# Fitting a nanobody to a carrier domain, swap by swap

A methionine projects from a helix of our target, a carrier domain-containing protein from Actinomycetes, and forms a greasy patch with the nearby leucines. What should a nanobody offer such a surface? Every structure and change in binding here comes from computation, not measurement.

Target sequence: MTFDRDNVVATVKDIVITEARAAVEPSAVPDDEPLAGPLLNVSSMALLGILTRIEDEFGSAVPDDLFAGRSLKTVRDLVELVSLPAEEAPK

Starting nanobody: DVQLVESGGGLVNPGGSLRLSCAASGRTSSISTMGWFRQAPGKEREFVVAISRRLVIEDAVSLEGRFTISRDNAKNTVYLQINSLRPEDTAVYYCASLRREKGYTGPLTLDDFYWGQGTLVTVSS

Predicted starting complex, target first:
């Protein structure tokens, strides 16, 4: 399956809303929405669940650079964990 | 099954440090994520920090960077370094290993982990 960005964003938003038990529609969540903000209110436990689900959904597309010091504060940050095939920039 | 044994708890003064250890045994080849939770008296068990093959996840807001997880894969052991200890850090600290059920679609709960017996950390006031 090819992971285009729009599909990744939609899937990530669904996962976040489910794990946080947030009462919002995915369309109401901006990409730069803070995970710990009042809209989503993602707890650290929810964040662990979110990351587990992302790994399940996208398999080995998540980068191996575990120690890159990534900041996970927004929905966009979660989307960027998934190595998009279109972002293979060997060129 | 996976068995987890914590060690390293004790009584410390405020501002002190402790290093907790958690050794895993049994079916360790299936372990992907290990972490630490804690439970203060009268409170629910809460997440502290975890480490997977790819990421370290911590509750950075409430922990203020005072908790650091590391892993020794050769020993199937994770460590929790706790610095600048405060009385509110007093709790039983539990090692946890994520049970391997991929494809699970519900929210993550405490039932999704194997648990150690816990090690008590007491920070005197």
């Amino acid at each position: 399956m090819t992971f285009d960005r729009d599909n990744v964003v939609a899937t990530v938003k669904d996962i976040v809303i489910t794990e946080a038990r947030a009462a919002v529609e995915p369309s109401a969540v901006p990409d730069d929405e803070p995970l710990a903000g009042p809209l989503l209110n993602v707890s650290s436990m929810a964040l662990l669940g979110i990351l587990t689900r992302i790994e399940d959904e996208f398999g080995s597309a998540v980068p191996d650079d575990l120690f890159a010091g990534r900041s996970l504060k927004t929905v966009r940050d979660l989307v960027e964990l998934v190595s998009l095939p279109a972002e293979e920039a060997p060129k | 099954d996976v068995q987890l044994v914590e060690s390293g708890g004790g009584l410390v003064n405020p501002g002190g440090s402790l290093r907790l250890s958690c050794a895993a045994s049994g079916r360790t080849s299936s372990i992907s994520t290990m972490g630490w939770f804690r439970q203060a008296p009268g409170k629910e068990r809460e997440f502290v920090v975890a480490i997977s093959r790819r990421l370290v996840i911590e509750d950075a807001v409430s922990l203020e960077g005072r908790f650091t997880i590391s892993r020794d894969n050769a020993k199937n052991t994770v460590y929790l370094q706790i610095n600048s200890l405060r009385p509110e850090d007093t709790a039983v600290y539990y090692c946890a290993s994520l049970r391997r059920e991929k494809g699970y679609t519900g929210p993550l709960t405490l039932d999704d982990f194997y648990w150690g017996q816990g090690t008590l950390v007491t920070v005197s006031s």

Residues are numbered sequentially along each chain, not by an antibody scheme. At the start, the binder's framework F47 and CDR3 residues L108 and F113 gather around target M45 and L48, while CDR2 reaches toward target L51 and V62. Each variant is compared with its parent, the best design so far.

## F113Y

Is there any binding benefit from F113Y?

Result: None. It is predicted to be a severe liability. Binder F113 rests against target M45 and L48, whereas the tyrosine variant cannot be placed reliably on the target. The added hydroxyl may suit that nonpolar patch poorly, but we have no trustworthy new contacts to inspect. The starting design remains the parent.

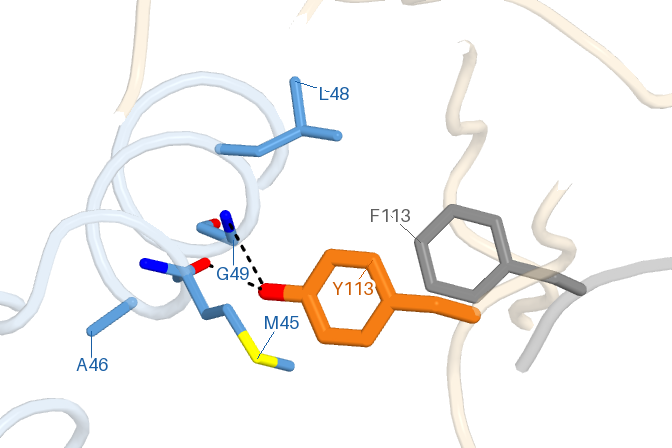
F113Y, with the old side chain in gray, the new one in orange, and target M45, A46, L48 and G49 in blue. Throughout, dashed lines are the polar contacts of just the one model drawn; the description keeps to bonds found in a majority of the models.

## R54E and K102R

If the binder carried R54E and K102R, would its binding get stronger?

Result: Yes, it is predicted to get stronger. Curiously, neither new side chain holds a steady contact: CDR2 position 54 gives up a hydrogen bond to the backbone of target V62, and CDR3 position 102 leaves target D56.

Elsewhere, binder R100 gains a salt bridge to target D56, binder R53 meets target D64, and binder T33 meets target L48, while binder A50 and D59 lose some packing. The benefit may come from this rearrangement, and neither swap can claim it alone. Both carry forward.

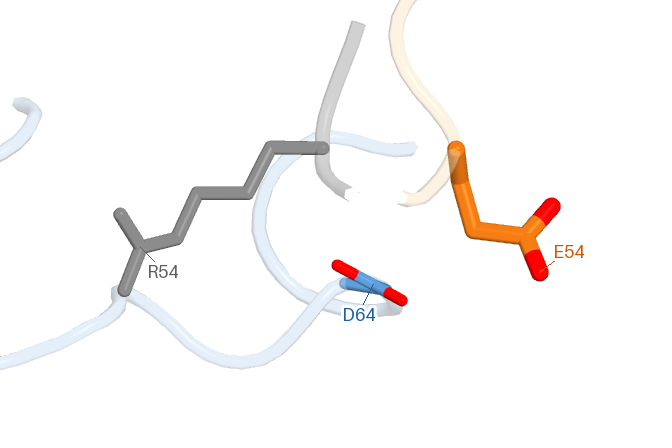
R54E near target D64, with the old binder laid onto the new pose.

## S52H

What would you expect S52H to do to binding strength, if anything?

Result: Probably strengthen it, according to the prediction. Binder S52, in CDR2, has no lasting contact. Histidine reaches target L48, E55 and F67 and hydrogen-bonds to that glutamate. A ring that can both pack and bond seems well matched to this mixed surface, even though binder I57 and Y104 lose contacts. H52 joins the parent.

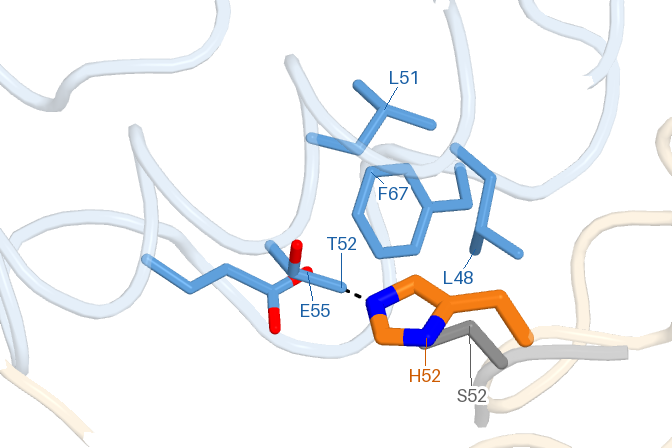
S52H among target L48, L51, T52, E55 and F67.

## D59F and L98R

Do D59F and L98R strengthen or weaken the complex?

Result: They weaken the modelled complex greatly. In CDR2, D59F trades a backbone hydrogen bond with target S44 for packing against target S44 and L47. In CDR3, R98 touches target T52 just as leucine does. Meanwhile binder F47, H52 and I57 lose contact with target M45, L48 and S44, respectively. The larger side chains may unseat their neighbours, though we cannot say which is responsible. Neither is kept.

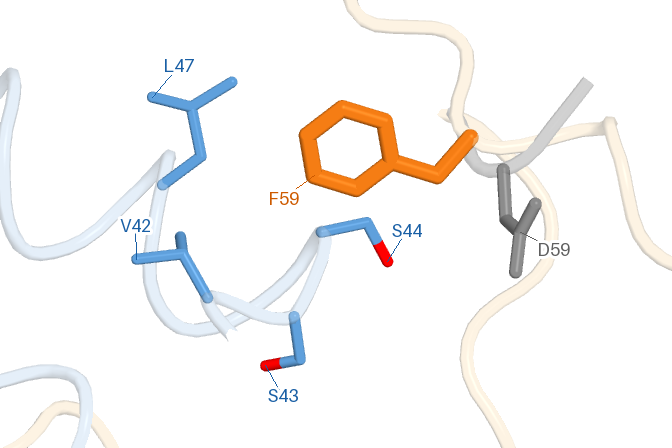
D59F beside target V42, S43, S44 and L47.

## D59E and F113Y

Does any binding benefit come from D59E with F113Y?

Result: None. The pair is a predicted liability. Binder E59 still hydrogen-bonds to target S44, but Y113 only grazes target M45 and L48, where the parent's phenylalanine sits firmly on L48. Binder F47 also loses target M45, and new polar contacts from binder R100 and R102 apparently fail to compensate. Its earlier showing makes tyrosine the likelier culprit. The parent stands.

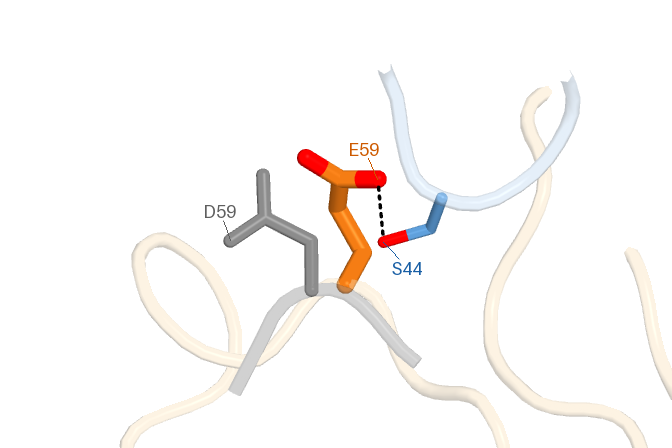
D59E next to target S44.

## R102I and F113E

Would the binder hold more tightly if it carried R102I and F113E?

Result: No, predicted binding weakens sharply instead. Binder position 102 has no steady contact before or after, while position 113 loses its hold on target L48. Binder D59 and L98 lose contacts too, although binder R100 gains hydrogen bonds. A carboxylate is costly to strip of water, so E113 beside a greasy patch is the natural suspect. Both swaps are dropped.

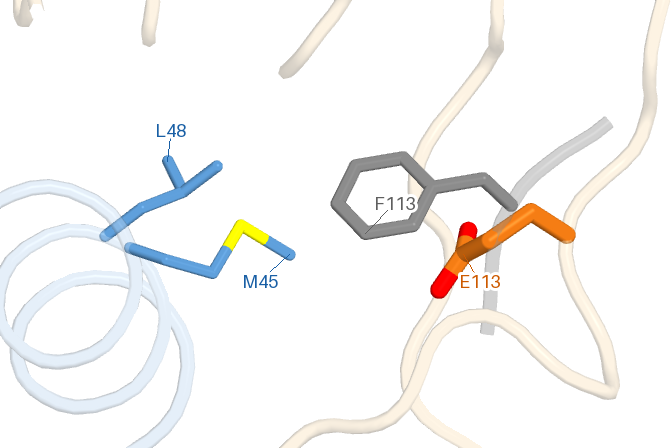
F113E with target M45 and L48.

## I57L

What, if anything, should I57L do to the strength of binding?

Result: Probably nothing, as the prediction hardly moves. This CDR2 residue stays on target L48 and exchanges target S44 for L47, while binder H52 picks up target L51. The two equally sized hydrocarbons appear to do much the same job. The parent keeps isoleucine.

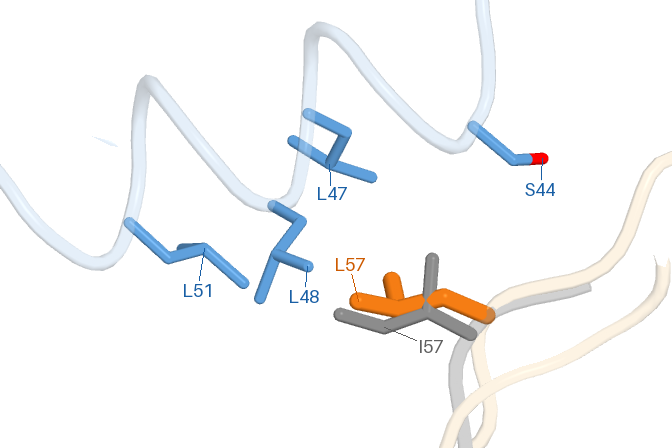
I57L against target S44, L47, L48 and L51.

## L55D and G103V

Is the complex strengthened or weakened by L55D and G103V?

Result: Neither, in the computed comparison. Binder L55, in CDR2, leans on target F67. Aspartate keeps that contact and hydrogen-bonds to the backbone of target L66 and F67, but it also approaches the negative charge of target D65, and binder R53 loses target F67. Gains and costs may cancel. In CDR3, V103 merely brushes target R53. The parent is unchanged.

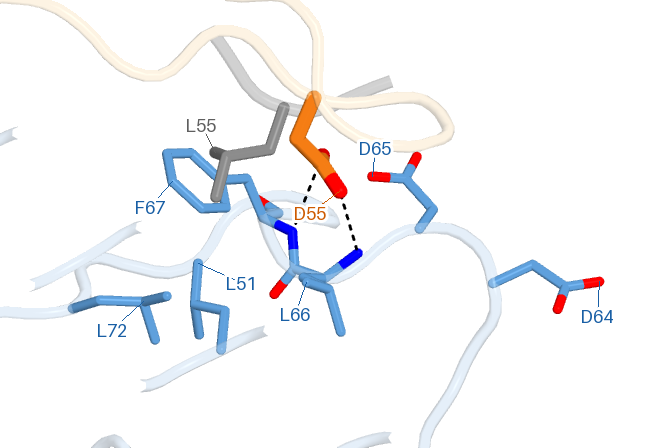
L55D near target D64, D65, L66 and F67.

## E101Y

Any binding benefit from E101Y?

Result: No benefit and no harm are predicted. Whether glutamate or tyrosine, this CDR3 residue only skims target D56, so its chemistry probably matters little. Binder H52 again picks up target L51 without an evident payoff. E101 stays in the parent.

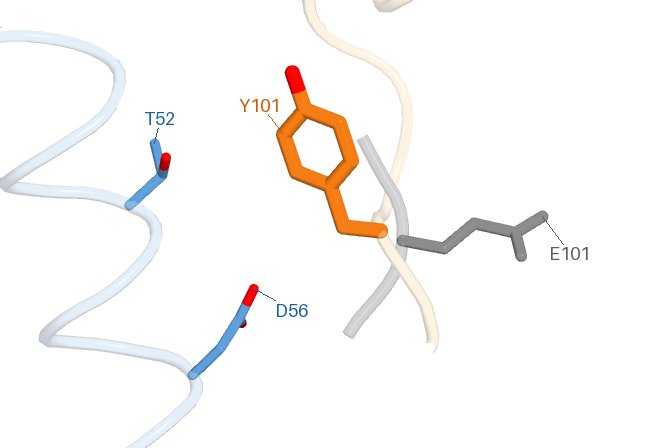
E101Y near target T52 and D56.

## L55E and R100K

With L55E and R100K in the binder, would binding get stronger?

Result: No, it is expected to stay about the same. Glutamate at binder position 55 lies against target F67 as leucine does, perhaps using the nonpolar stem of its side chain. In this comparison, neither arginine nor lysine at CDR3 position 100 engages the target steadily. We keep the parent.

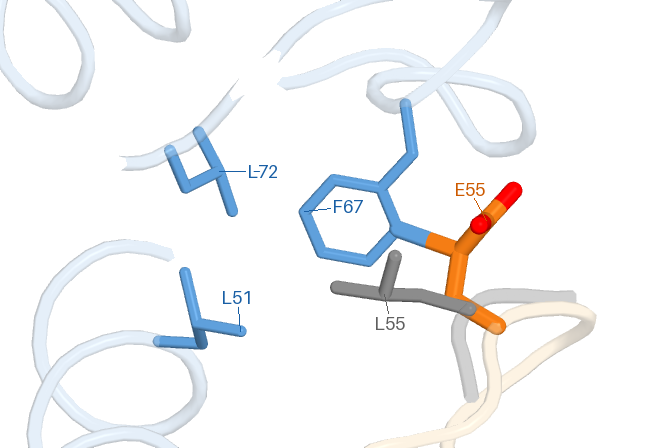
L55E with target L51, F67 and L72.

## H52N and P107N

What effect on binding would you expect from H52N with P107N?

Result: Probably a weakening, and the predicted loss is large. Binder N52 lacks histidine's hydrogen bond to target E55, leaves target L48 and scarcely reaches target F67. In CDR3, P107N gives up packing against target T18 and R21 for a backbone hydrogen bond to target E19. Binder Y104 regains contacts, to little apparent avail. Losing either ring could matter, and proline may also stiffen the loop. Neither swap survives.

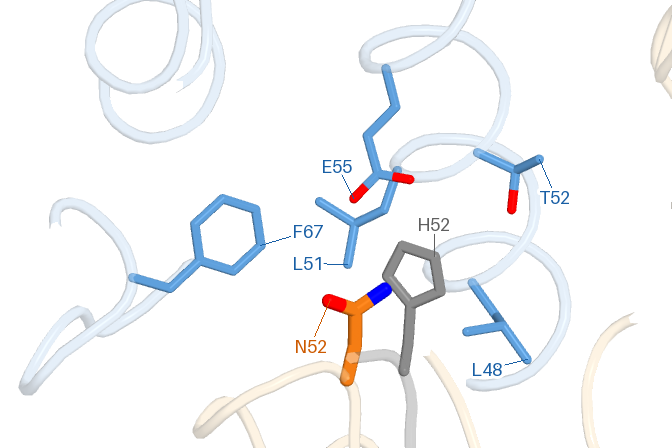
H52N among target L48, L51, T52, E55 and F67.

## E54G and L55R

Do E54G and L55R make the complex stronger or weaker?

Result: Stronger, by prediction. Where binder L55 touches only target F67, arginine extends across target F67, A68 and L72 and hydrogen-bonds to the backbone of target A68 and R70. Its long stem and donor-rich tip seem to offer a combination that leucine and the acidic residues lack.

Binder position 54 goes from no stable contact to a faint one with target A68. Glycine might help the loop bend, so the credit cannot be divided. Both swaps enter the parent.

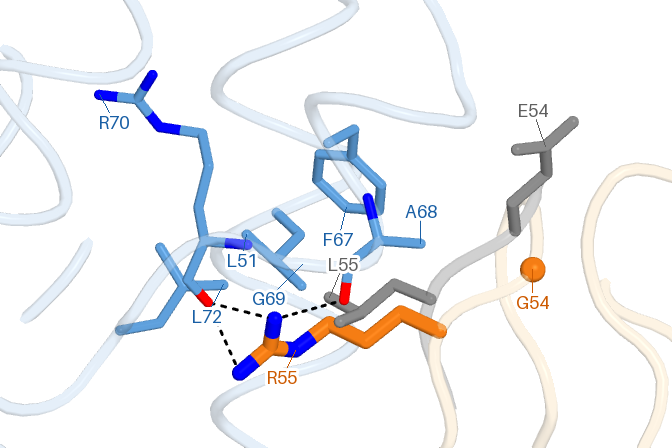
L55R and E54G beside target F67, A68, G69, R70 and L72.

## D59K and L110D

Is there a binding benefit in D59K with L110D?

Result: None. They are a heavy liability in the model. Binder K59 loses the backbone hydrogen bond to target S44, and D110 puts a charge in CDR3 at the fringe of target M45, which both old and new residues touch only lightly. The whole binder shifts: some contacts form, but binder T33 and H52 leave target L48, and H52 also leaves target F67. Either swap could drive the movement, and both are discarded.

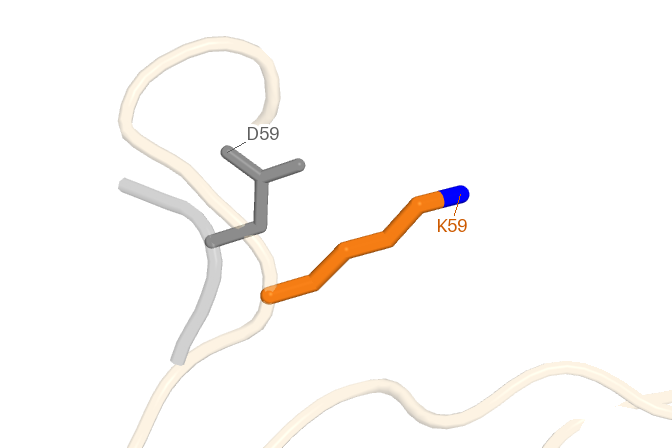
D59K, with the old binder laid onto the new pose and no target residue close enough to draw.

## G106K

If the binder carried G106K, would it bind more strongly?

Result: No, modelled binding stays about level. This CDR3 position hydrogen-bonds to target R53 through its own backbone, which lysine does as well as glycine. That probably explains why the side chain makes so little difference. The parent retains glycine.

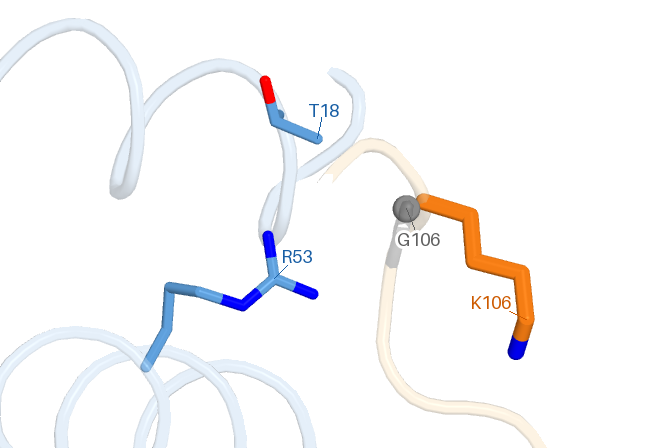
G106K near target T18 and R53.

## R53E and L108R

What do you expect the binder swaps R53E and L108R to do to binding strength?

Result: Probably weaken it, by a wide predicted margin. Binder R53, in CDR2, forms salt bridges with target E55 and D64 and a hydrogen bond to the backbone of target V62. Glutamate loses these and faces those acids with a like charge.

Binder L108 nestles against target M45, L48 and G49 and bonds through its backbone to target E19. Arginine keeps only G49 and adds a hydrogen bond to target T52. Repulsion and lost packing are both plausible causes. The parent stays.

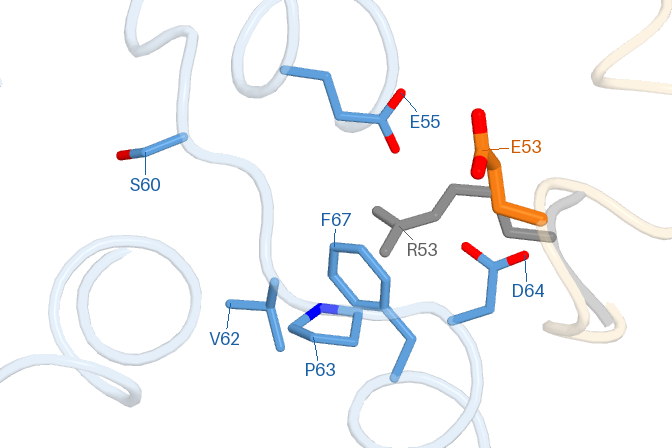
Binder R53E facing target E55, V62, D64 and F67.

## H52I and R55L

Does pairing H52I with R55L strengthen or weaken the complex?

Result: It weakens the predicted complex. Binder I52 still contacts target L48, L51 and F67 but cannot hydrogen-bond to target E55. Binder L55 keeps target F67 but loses target A68, R70 and L72, backbone bonds included. Greasy contact alone seems an incomplete substitute in this part of CDR2, though each swap's share is unknown. Neither is adopted.

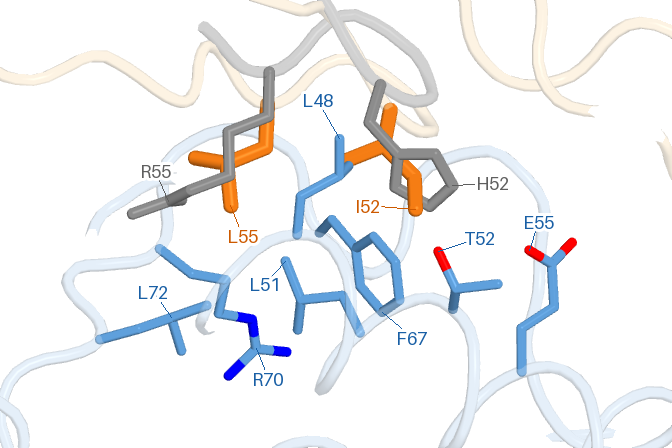
H52I and R55L with target L48, L51, E55, F67, R70 and L72.

## G103P

Does G103P bring any binding benefit?

Result: No benefit, no harm, as computed. Binder position 103 loses a glancing contact with target D56, while neighbouring Y104 gains contacts with target E19 and G49. The contacts do not explain why these gains leave the outcome level. The parent is retained.

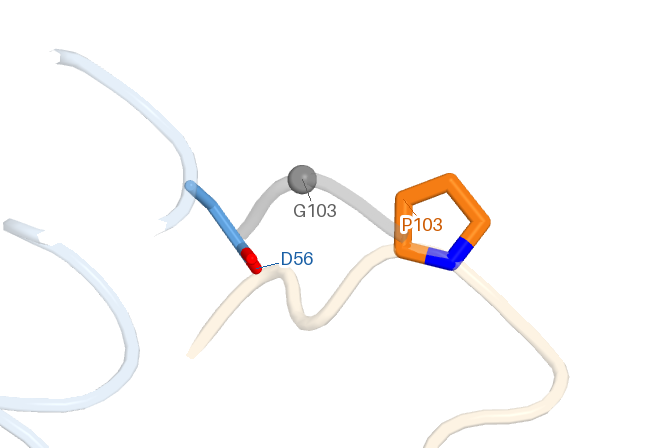
G103P near target D56.

## The resulting design

The best design overall is the variant that introduces E54G and L55R. Relative to the start, it carries S52H, R54G, L55R and K102R. Its predicted binding is far better than the starting design's, with moderate confidence in the modelled interface.

Final nanobody: DVQLVESGGGLVNPGGSLRLSCAASGRTSSISTMGWFRQAPGKEREFVVAIHRGRVIEDAVSLEGRFTISRDNAKNTVYLQINSLRPEDTAVYYCASLRRERGYTGPLTLDDFYWGQGTLVTVSS

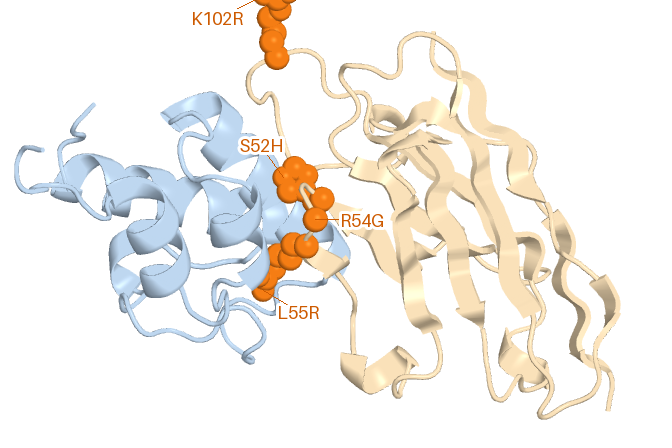
The whole final complex, with the target pale blue, the binder pale orange, and side chains that differ from the start as orange spheres.

## What does this target want from a binder?

The predictions favor a nonpolar cover for target M45 and L48, supplied chiefly by binder F37, F47, I57, L108 and F113. Phenylalanine at 113 has the most direct support, since even tyrosine alone is costly, while position 57 accepts isoleucine or leucine.

In CDR2, they favor side chains that both pack and make polar bonds. Histidine at 52 reaches target E55 and F67, and it is the only gain traced to a single swap. Arginine at 53 pairs with target E55 and D64, and arginine at 55, alongside glycine at 54, reaches the backbone of target A68 and R70.

Binder D59, at target S44, and binder P107, at target T18 and R21, look worth keeping, although their replacements all come paired with other swaps. Binder positions 101, 103 and 106 tolerate the swaps tried, with no predicted gain.

What should you avoid? The predictions argue against added charge or polarity over the methionine patch, an acid facing target E55 and D64, and CDR2 side chains that give up the reach and hydrogen bonds of binder H52 and R55.